# Fitting a helical minibinder to a tryptophan-rich surface

Exposed tryptophans pose an awkward chemical problem. Their broad rings offer plenty of nonpolar surface, but a binder that covers them must also accommodate the polar and charged groups alongside. This site, on a cellulose-binding domain-containing protein from Streptomyces, combines such rings with acidic side chains and a proline-rich loop.

Target sequence: MVGLASPAEAATSATATYAKVSDWGTGFEGKWTVKNTGTTSLASWTVEWDFPSGTSVTSAWDADVTSSGTHWTAKNKSWNGTLAPGASVSFGFNGAGPGAPSGCKLNGGSCDGGSVPGDNPPSAPAVPYTHPPLP

The starting binder has 63 residues and two helices: SSLPKQMEAMLQNMQEQFQDLLDMMADAEKSGDKGMADALRARMERLRDQMTDYQEYFSKYLS

Predicted starting complex, target first:
């Protein structure tokens, strides 16, 4: 017997997970890993987090990292934004200061495997859309 | 962009990262920040291994 699931609930889910790779006192290396845990492709990713005042990203790779105050945003590069179901991608950075990320968002949603938007359009205010699986 | 173009962009980005790491290593050595220099060396080793793996993979994929 095959159970039926709602297509909208199973369409897209993903996680963003942080790890501190090393810490040498005057700086540290952090790493974010984005994994598509859903059944459809993720077209792009944006990871957001907060650092406490006094903690910053000093250089980054494999993502475009920007900040506004204590809020940090990392967006995919042109070559690493599309994730097939089950696929992962990571980006890294060197940081300074004594903090850890908090308040994680992935494509505006949860970083813990809940539904995420399948795309990250700028200023798309209210209507998420589903990435269609066209042949 | 096409998949081969994305592969080329990825490799070019890795080469640029490697050059940036050399510059950062020189700065860390000049400032005497041994922890930063060690961290950068470890990252350079990882990047070099990645570049070798991707160059081999992309050569097979494009052939």

Initially, binder Met10 and Asn13 rest against target Trp79, binder Gln17 and Arg43 against target Trp61, and binder Met36 and Ala39 against target Trp24. Hydrogen bonds link binder Gln17 to target Asp62 and binder Asp33 to target Thr26, while binder Arg46 forms a salt bridge with target Glu29.

All structures and outcomes here come from computation, with nothing measured in an assay. Substitutions are always in the binder, and each design is made from and compared with the best so far, called the reference.

## Design 1: R43Q

With R43Q, the binder is predicted to bind more strongly. On helix 2, Arg43 lies against target Trp61, whereas Gln43 hydrogen-bonds to target Glu29 and Asn94. An amide can both donate and accept hydrogen bonds, which plausibly suits this polar patch.

The binder also shifts, bringing its Met24 against target Ser59 and breaking the bond between its Gln17 and target Asp62. This design becomes the reference.

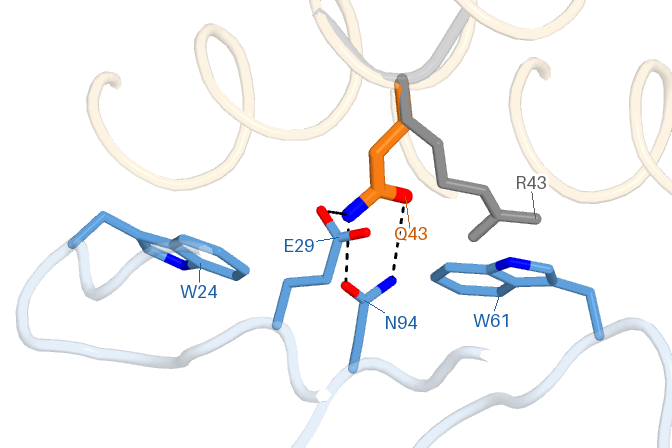
R43Q near target Trp24, Glu29, Trp61 and Asn94 (blue), with the old side chain gray, the new one orange and the old binder overlaid on the new pose. Throughout, dashed lines are the polar contacts of just the one model drawn; the description keeps to bonds found in a majority of the models.

## Design 2: Q6L and Q17R

Taken together, Q6L and Q17R appear to favor modelled binding. On helix 1, Gln6 only grazes target Ser78, Trp79, Pro125 and Val127, while Leu6 settles against that serine. Arg17 keeps the glutamine's contact with target Trp61, and binder Met24 eases away from target Ser59.

Leucine may fit more snugly, and arginine can lie flat on an aromatic ring, but neither can be credited separately. Both are carried forward.

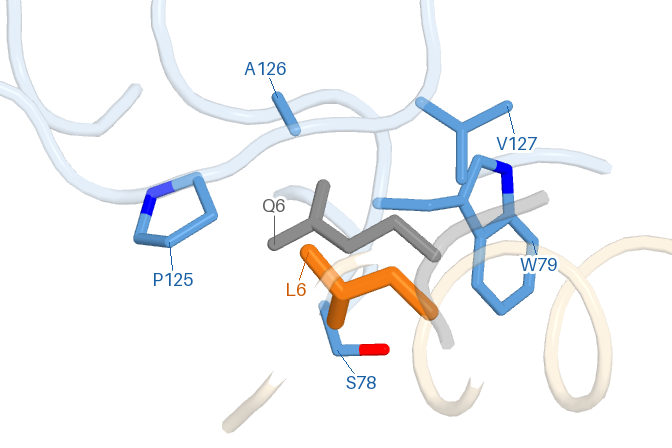
Q6L beside target Ser78, Trp79, Pro125, Ala126 and Val127.

## Design 3: L6Y, R17Y and M24D

Between the reference and the L6Y/R17Y/M24D variant, the better predicted binder is the reference, by far. The variant cannot be placed reliably, so its contacts are unknown. The tyrosines may be too bulky where Leu6 meets target Ser78 and Arg17 meets target Trp61. Alternatively, a charge may be unwelcome where binder Met24 skims target Ser59 and Asn94.

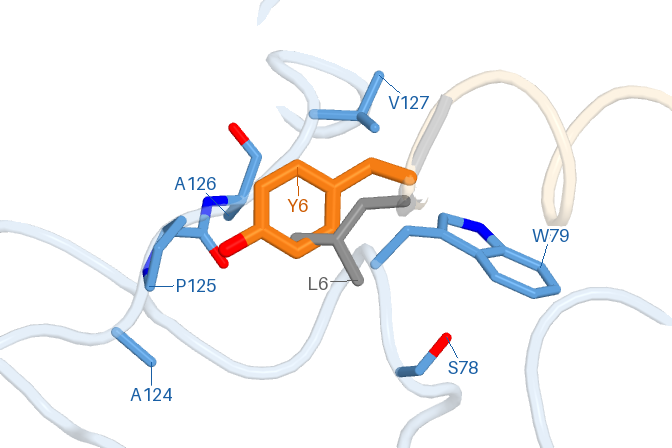
L6Y overlaid on the earlier pose, near target Ser78, Trp79 and Ala124 through Val127.

## Design 4: M24T, Q50M and Y57G

The combination M24T/Q50M/Y57G is computed to reduce affinity. Binder position 24 loses its faint contact with target Ser59 and Asn94, position 50 has no stable partner before or after, and Gly57 gives up the tyrosine's packing against target Pro128. Glycine may also loosen helix 2, although its effect is not isolated. The reference stands.

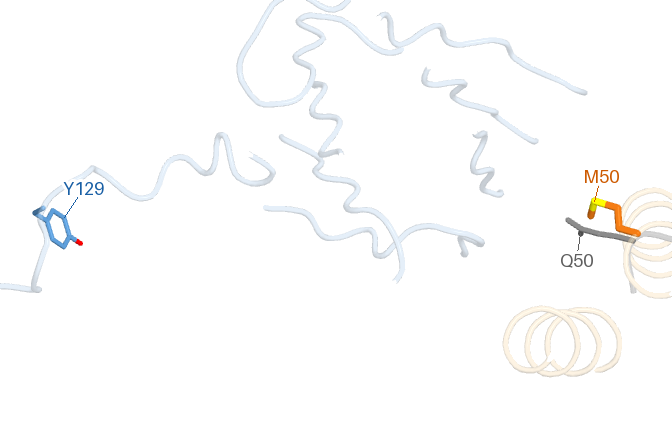
Q50M with target Tyr129.

## Design 5: N13Y, R17I and M36Y

If the binder receives N13Y, R17I and M36Y, it is expected to bind far less strongly. The original residues sit against target Trp79, Trp61 and Trp24, respectively, and no dependable arrangement emerges for their replacements. Reshaping the partners of all these rings at once may spoil the fit. None of the substitutions is kept.

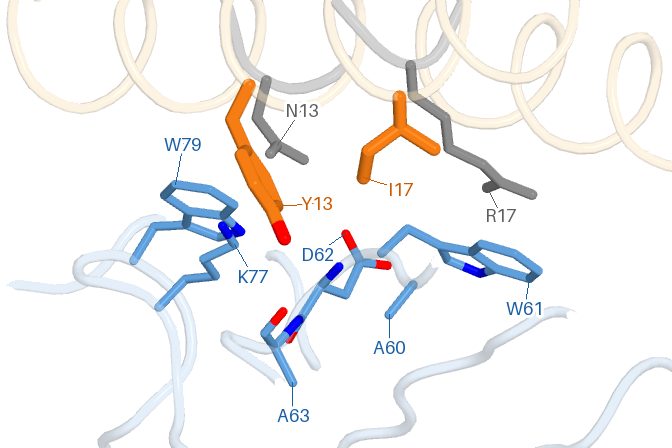
N13Y and R17I overlaid on the earlier pose, near target Trp61, Asp62, Lys77 and Trp79.

## Design 6: A39K

On its own, A39K appears to disfavor predicted binding. Like alanine, Lys39 on helix 2 contacts target Trp24, and it adds a hydrogen bond to target Ser22. Binder Leu6 gains packing with target Val127, but binder Gln43 loses its packing with target Glu29. The long, charged side chain may disturb a close fit enough to outweigh the new bond, and Ala39 stays.

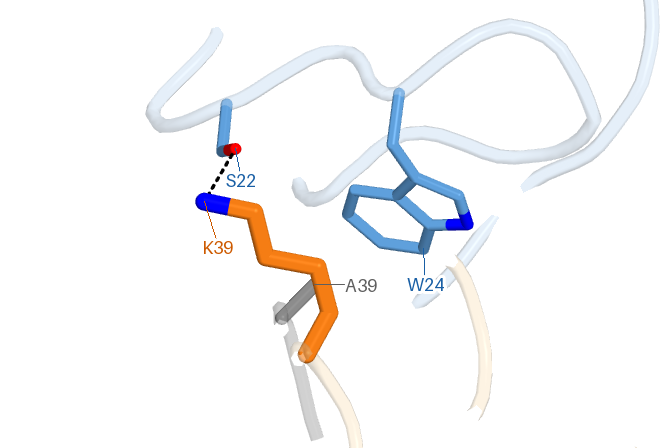
A39K beside target Ser22 and Trp24.

## Design 7: R17W and Q43T

Set against the R17W/Q43T variant, the reference is predicted to be much the better binder. The variant has no trustworthy placement. Threonine may be too short to reproduce the bonds from binder Gln43 to target Glu29 and Asn94, while tryptophan may crowd the spot where binder Arg17 meets target Trp61.

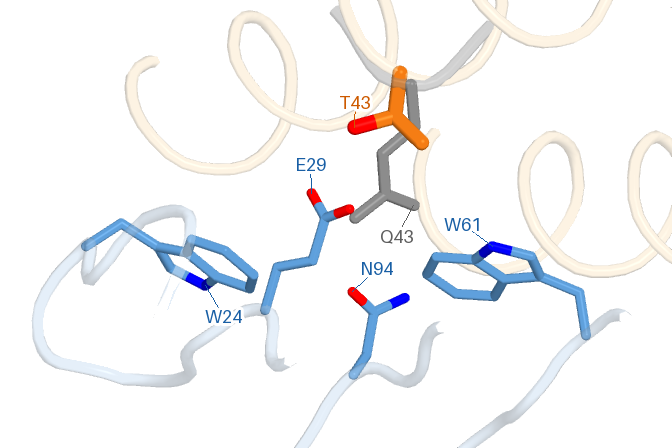
Q43T overlaid on the earlier pose, among target Trp24, Glu29, Trp61 and Asn94.

## Design 8: M7V, N13K and L40R

Making M7V, N13K and L40R together sharply reduces computed affinity. The shorter Val7 scarcely reaches target Val127, which Met7 packs against. Lys13 stays on target Trp79, and Arg40 turns a glancing contact with target Asn94 into a hydrogen bond.

Elsewhere, packing is lost between binder Asp33 and target Thr26, and between binder Tyr54 and target Pro132. Poorer nonpolar contact or the long, positive side chains could be responsible, and the set is dropped.

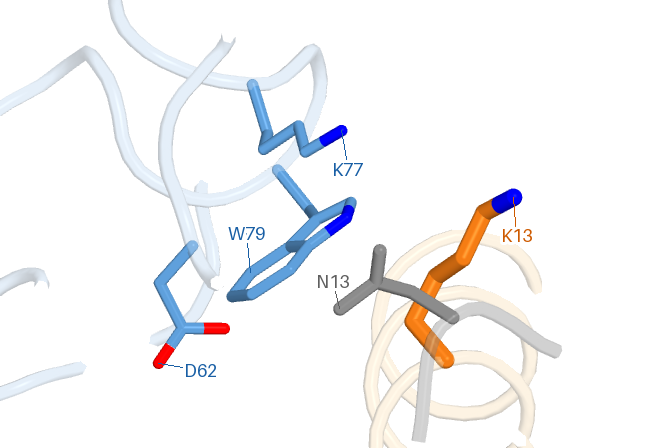
N13K near target Asp62, Lys77 and Trp79.

## Design 9: R17N

With R17N, the binder is expected to bind about as strongly as before. Asn17 only brushes target Trp61, where arginine makes fuller contact, but binder Met24 and Met36 gain packing with target Ser59 and Thr26, respectively. Either these gains compensate or the arginine contributes little. The reference keeps Arg17.

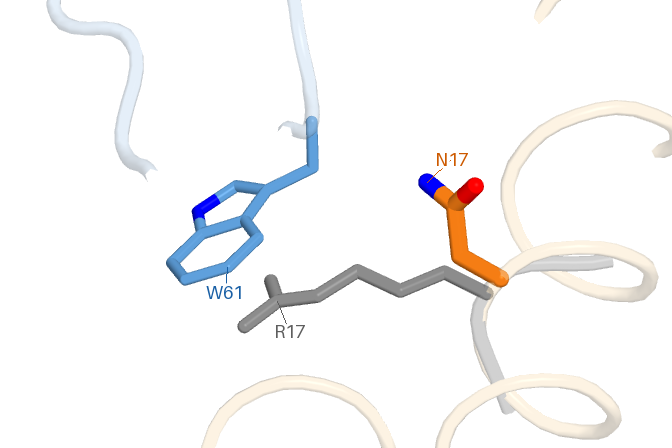
R17N beside target Trp61.

## Design 10: Q50I and D53Y

As a pair, Q50I and D53Y appear neutral for modelled binding. On helix 2, Gln50 has no lasting partner and Asp53 just reaches target Leu134. Neither replacement engages the target consistently, so the extra nonpolar surface probably goes unused. Neither is kept.

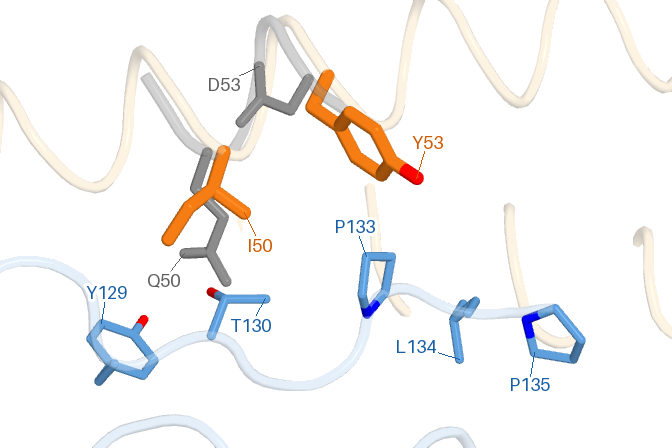
D53Y and Q50I with target Tyr129, Thr130 and Pro133 through Pro135.

## Design 11: M7Q and R46P

Of the reference and the M7Q/R46P variant, the reference is the better predicted binder by a wide margin. The binder moves, losing both the packing of Met7 against target Val127 and the salt bridge from Arg46 to target Glu29. Proline, which lacks a backbone NH, probably also distorts helix 2. These costs cannot be separated here.

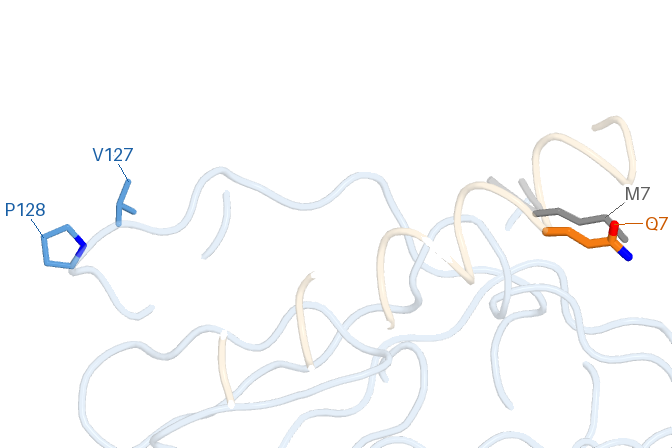
M7Q with target Val127 and Pro128.

## Design 12: Y54L and Y57R

Y54L with Y57R is roughly neutral for computed affinity. Binder Tyr54 hydrogen-bonds to the backbone of target Pro128 and Tyr129 and leans on target Tyr129 and Pro132, while binder Tyr57 lies against target Pro128. Neither replacement holds a stable contact, and the binder repositions. The contacts do not explain why this costs so little. The reference retains both tyrosines.

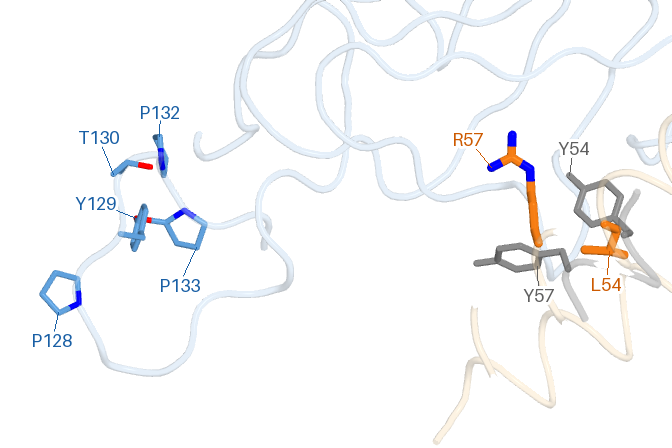
Y54L and Y57R near target Pro128, Tyr129, Thr130, Pro132 and Pro133.

## Design 13: N13M

If the binder carries N13M, it is predicted to bind less strongly. Met13 preserves the asparagine's contact with target Trp79 and also reaches target Lys77, but the binder sits differently. This suggests that a short polar side chain suits this helix 1 position better than a long nonpolar one. The reference is unchanged.

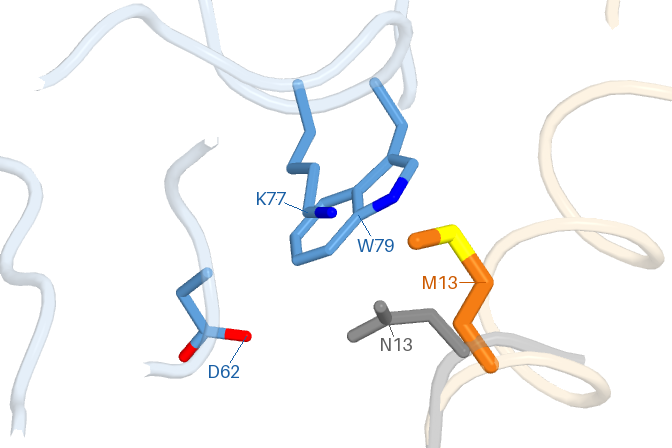
N13M among target Asp62, Lys77 and Trp79.

## Design 14: S1R

By itself, S1R appears to weaken modelled binding. Neither serine nor arginine at the binder's N-terminus makes a persistent contact with the target, so the interface offers no explanation. Ser1 stays.

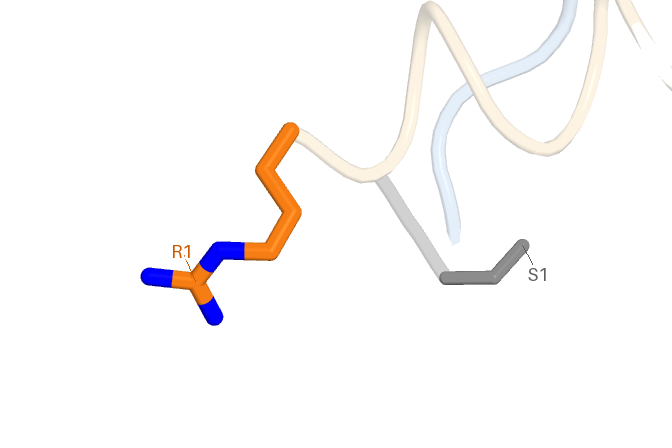
S1R with the old binder overlaid on the new pose and no target residue near enough to draw.

## Design 15: N13R and M24Q

Compared with the N13R/M24Q variant, the reference is expected to bind far better. Arg13 still lies against target Trp79, and binder Gln24, like methionine, only skims target Ser59 and Asn94. The binder shifts, however, and its Tyr54 no longer packs against target Pro132. This fits a penalty for long side chains at position 13, though M24Q may contribute.

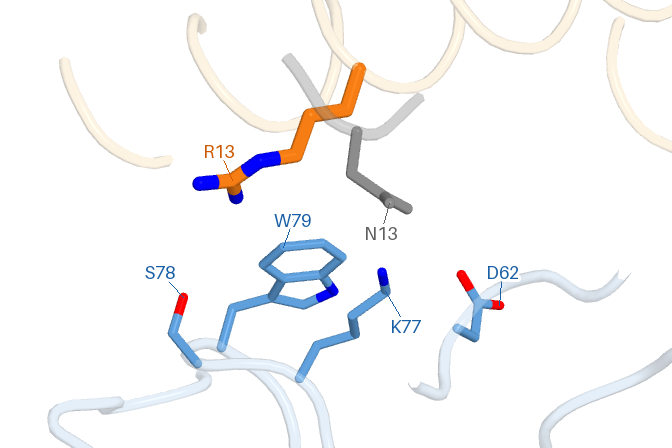
N13R near target Asp62, Lys77, Ser78 and Trp79.

## Design 16: D33Y

D33Y is predicted to be an affinity-reducing substitution. Asp33, in the loop between the binder's helices, nestles against target Thr26 and hydrogen-bonds to it, whereas Tyr33 finds no steady partner. A compact acceptor probably helps anchor this loop, and the aspartate is retained.

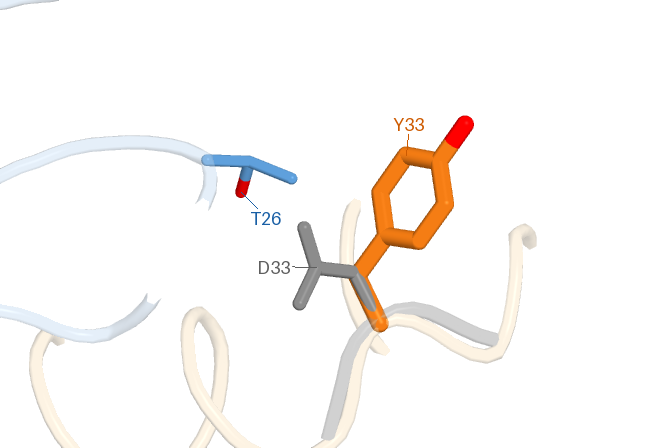
D33Y with target Thr26.

## Design 17: Q12D, N13D and Q50R

Given Q12D, N13D and Q50R, the binder is predicted to bind more strongly. Position 12 has no stable target contact either way. Asp13 is about the size of asparagine but turns packing against target Trp79 into a hydrogen bond. Arg50 forms a salt bridge with target Asp62 where glutamine had no regular partner, and binder Tyr57 gains contact with target Pro132.

The new polar pairings are a plausible cause, although none is tested alone. All three substitutions enter the reference.

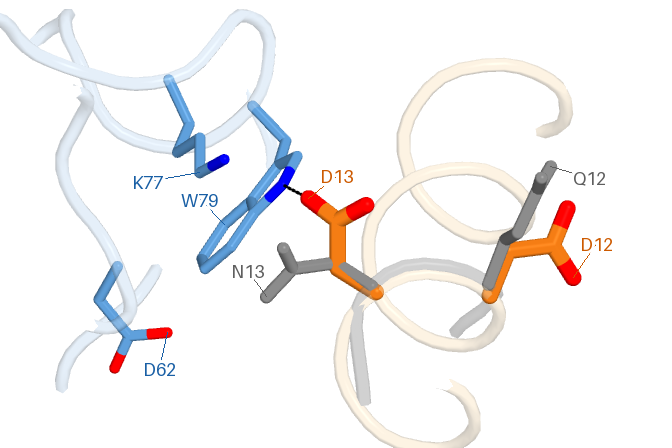
N13D and Q12D with target Asp62, Lys77 and Trp79.

## Design 18: D33K

Taken alone, D33K appears to disfavor computed binding. Lys33 loses the hydrogen bond and packing with target Thr26, as tyrosine does, which supports the case for a short acceptor here. Binder Asp13 also ends up near target Asp62, where the like charges may repel. Asp33 stays.

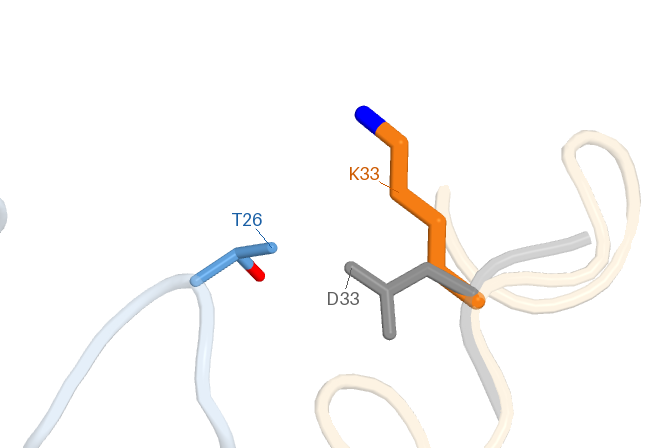
D33K with target Thr26.

## What this target wants from a binder

The best overall is design 17, which carries Q6L, Q12D, N13D, Q17R, R43Q and Q50R. It is predicted to bind far better than the starting binder, with a confidently modelled interface.

Final sequence: SSLPKLMEAMLDDMQERFQDLLDMMADAEKSGDKGMADALRAQMERLRDRMTDYQEYFSKYLS

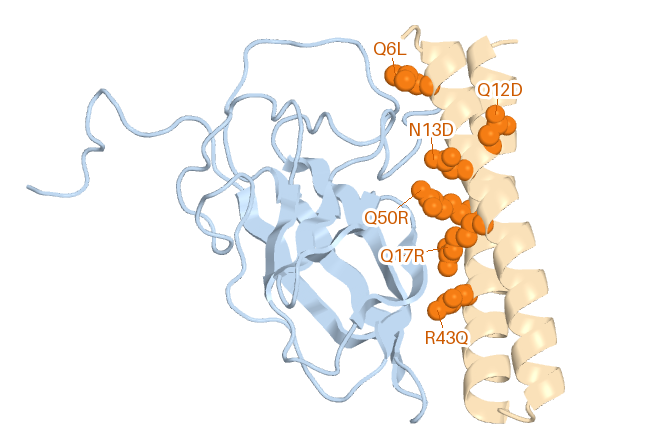
The final complex, with the target pale blue, the binder pale orange and the side chains that differ from the start shown as orange spheres.

The predictions favor nonpolar, nonaromatic cover for much of the exposed surface: binder Leu6 and Met10 on target Trp79, binder Met36 and a small Ala39 on target Trp24, and binder Met7 on target Val127.

Around that cover, they favor well-matched polar groups. The clearest cases are an amide at binder position 43 for target Glu29 and Asn94, and an aspartate at binder position 33 for target Thr26. Support for binder Asp13 at target Trp79, and for binder Arg46 and Arg50 opposite target Glu29 and Asp62, comes only from combined substitutions. Binder Arg17 can give way to asparagine, and binder Tyr54 and Tyr57 jointly to leucine and arginine, with little predicted change.

The predictions argue against long side chains at binder position 13, lysine at 39, and tyrosine or lysine at 33. More tentatively, they also discourage aromatic or branched residues at position 17 and proline or glycine within helix 2.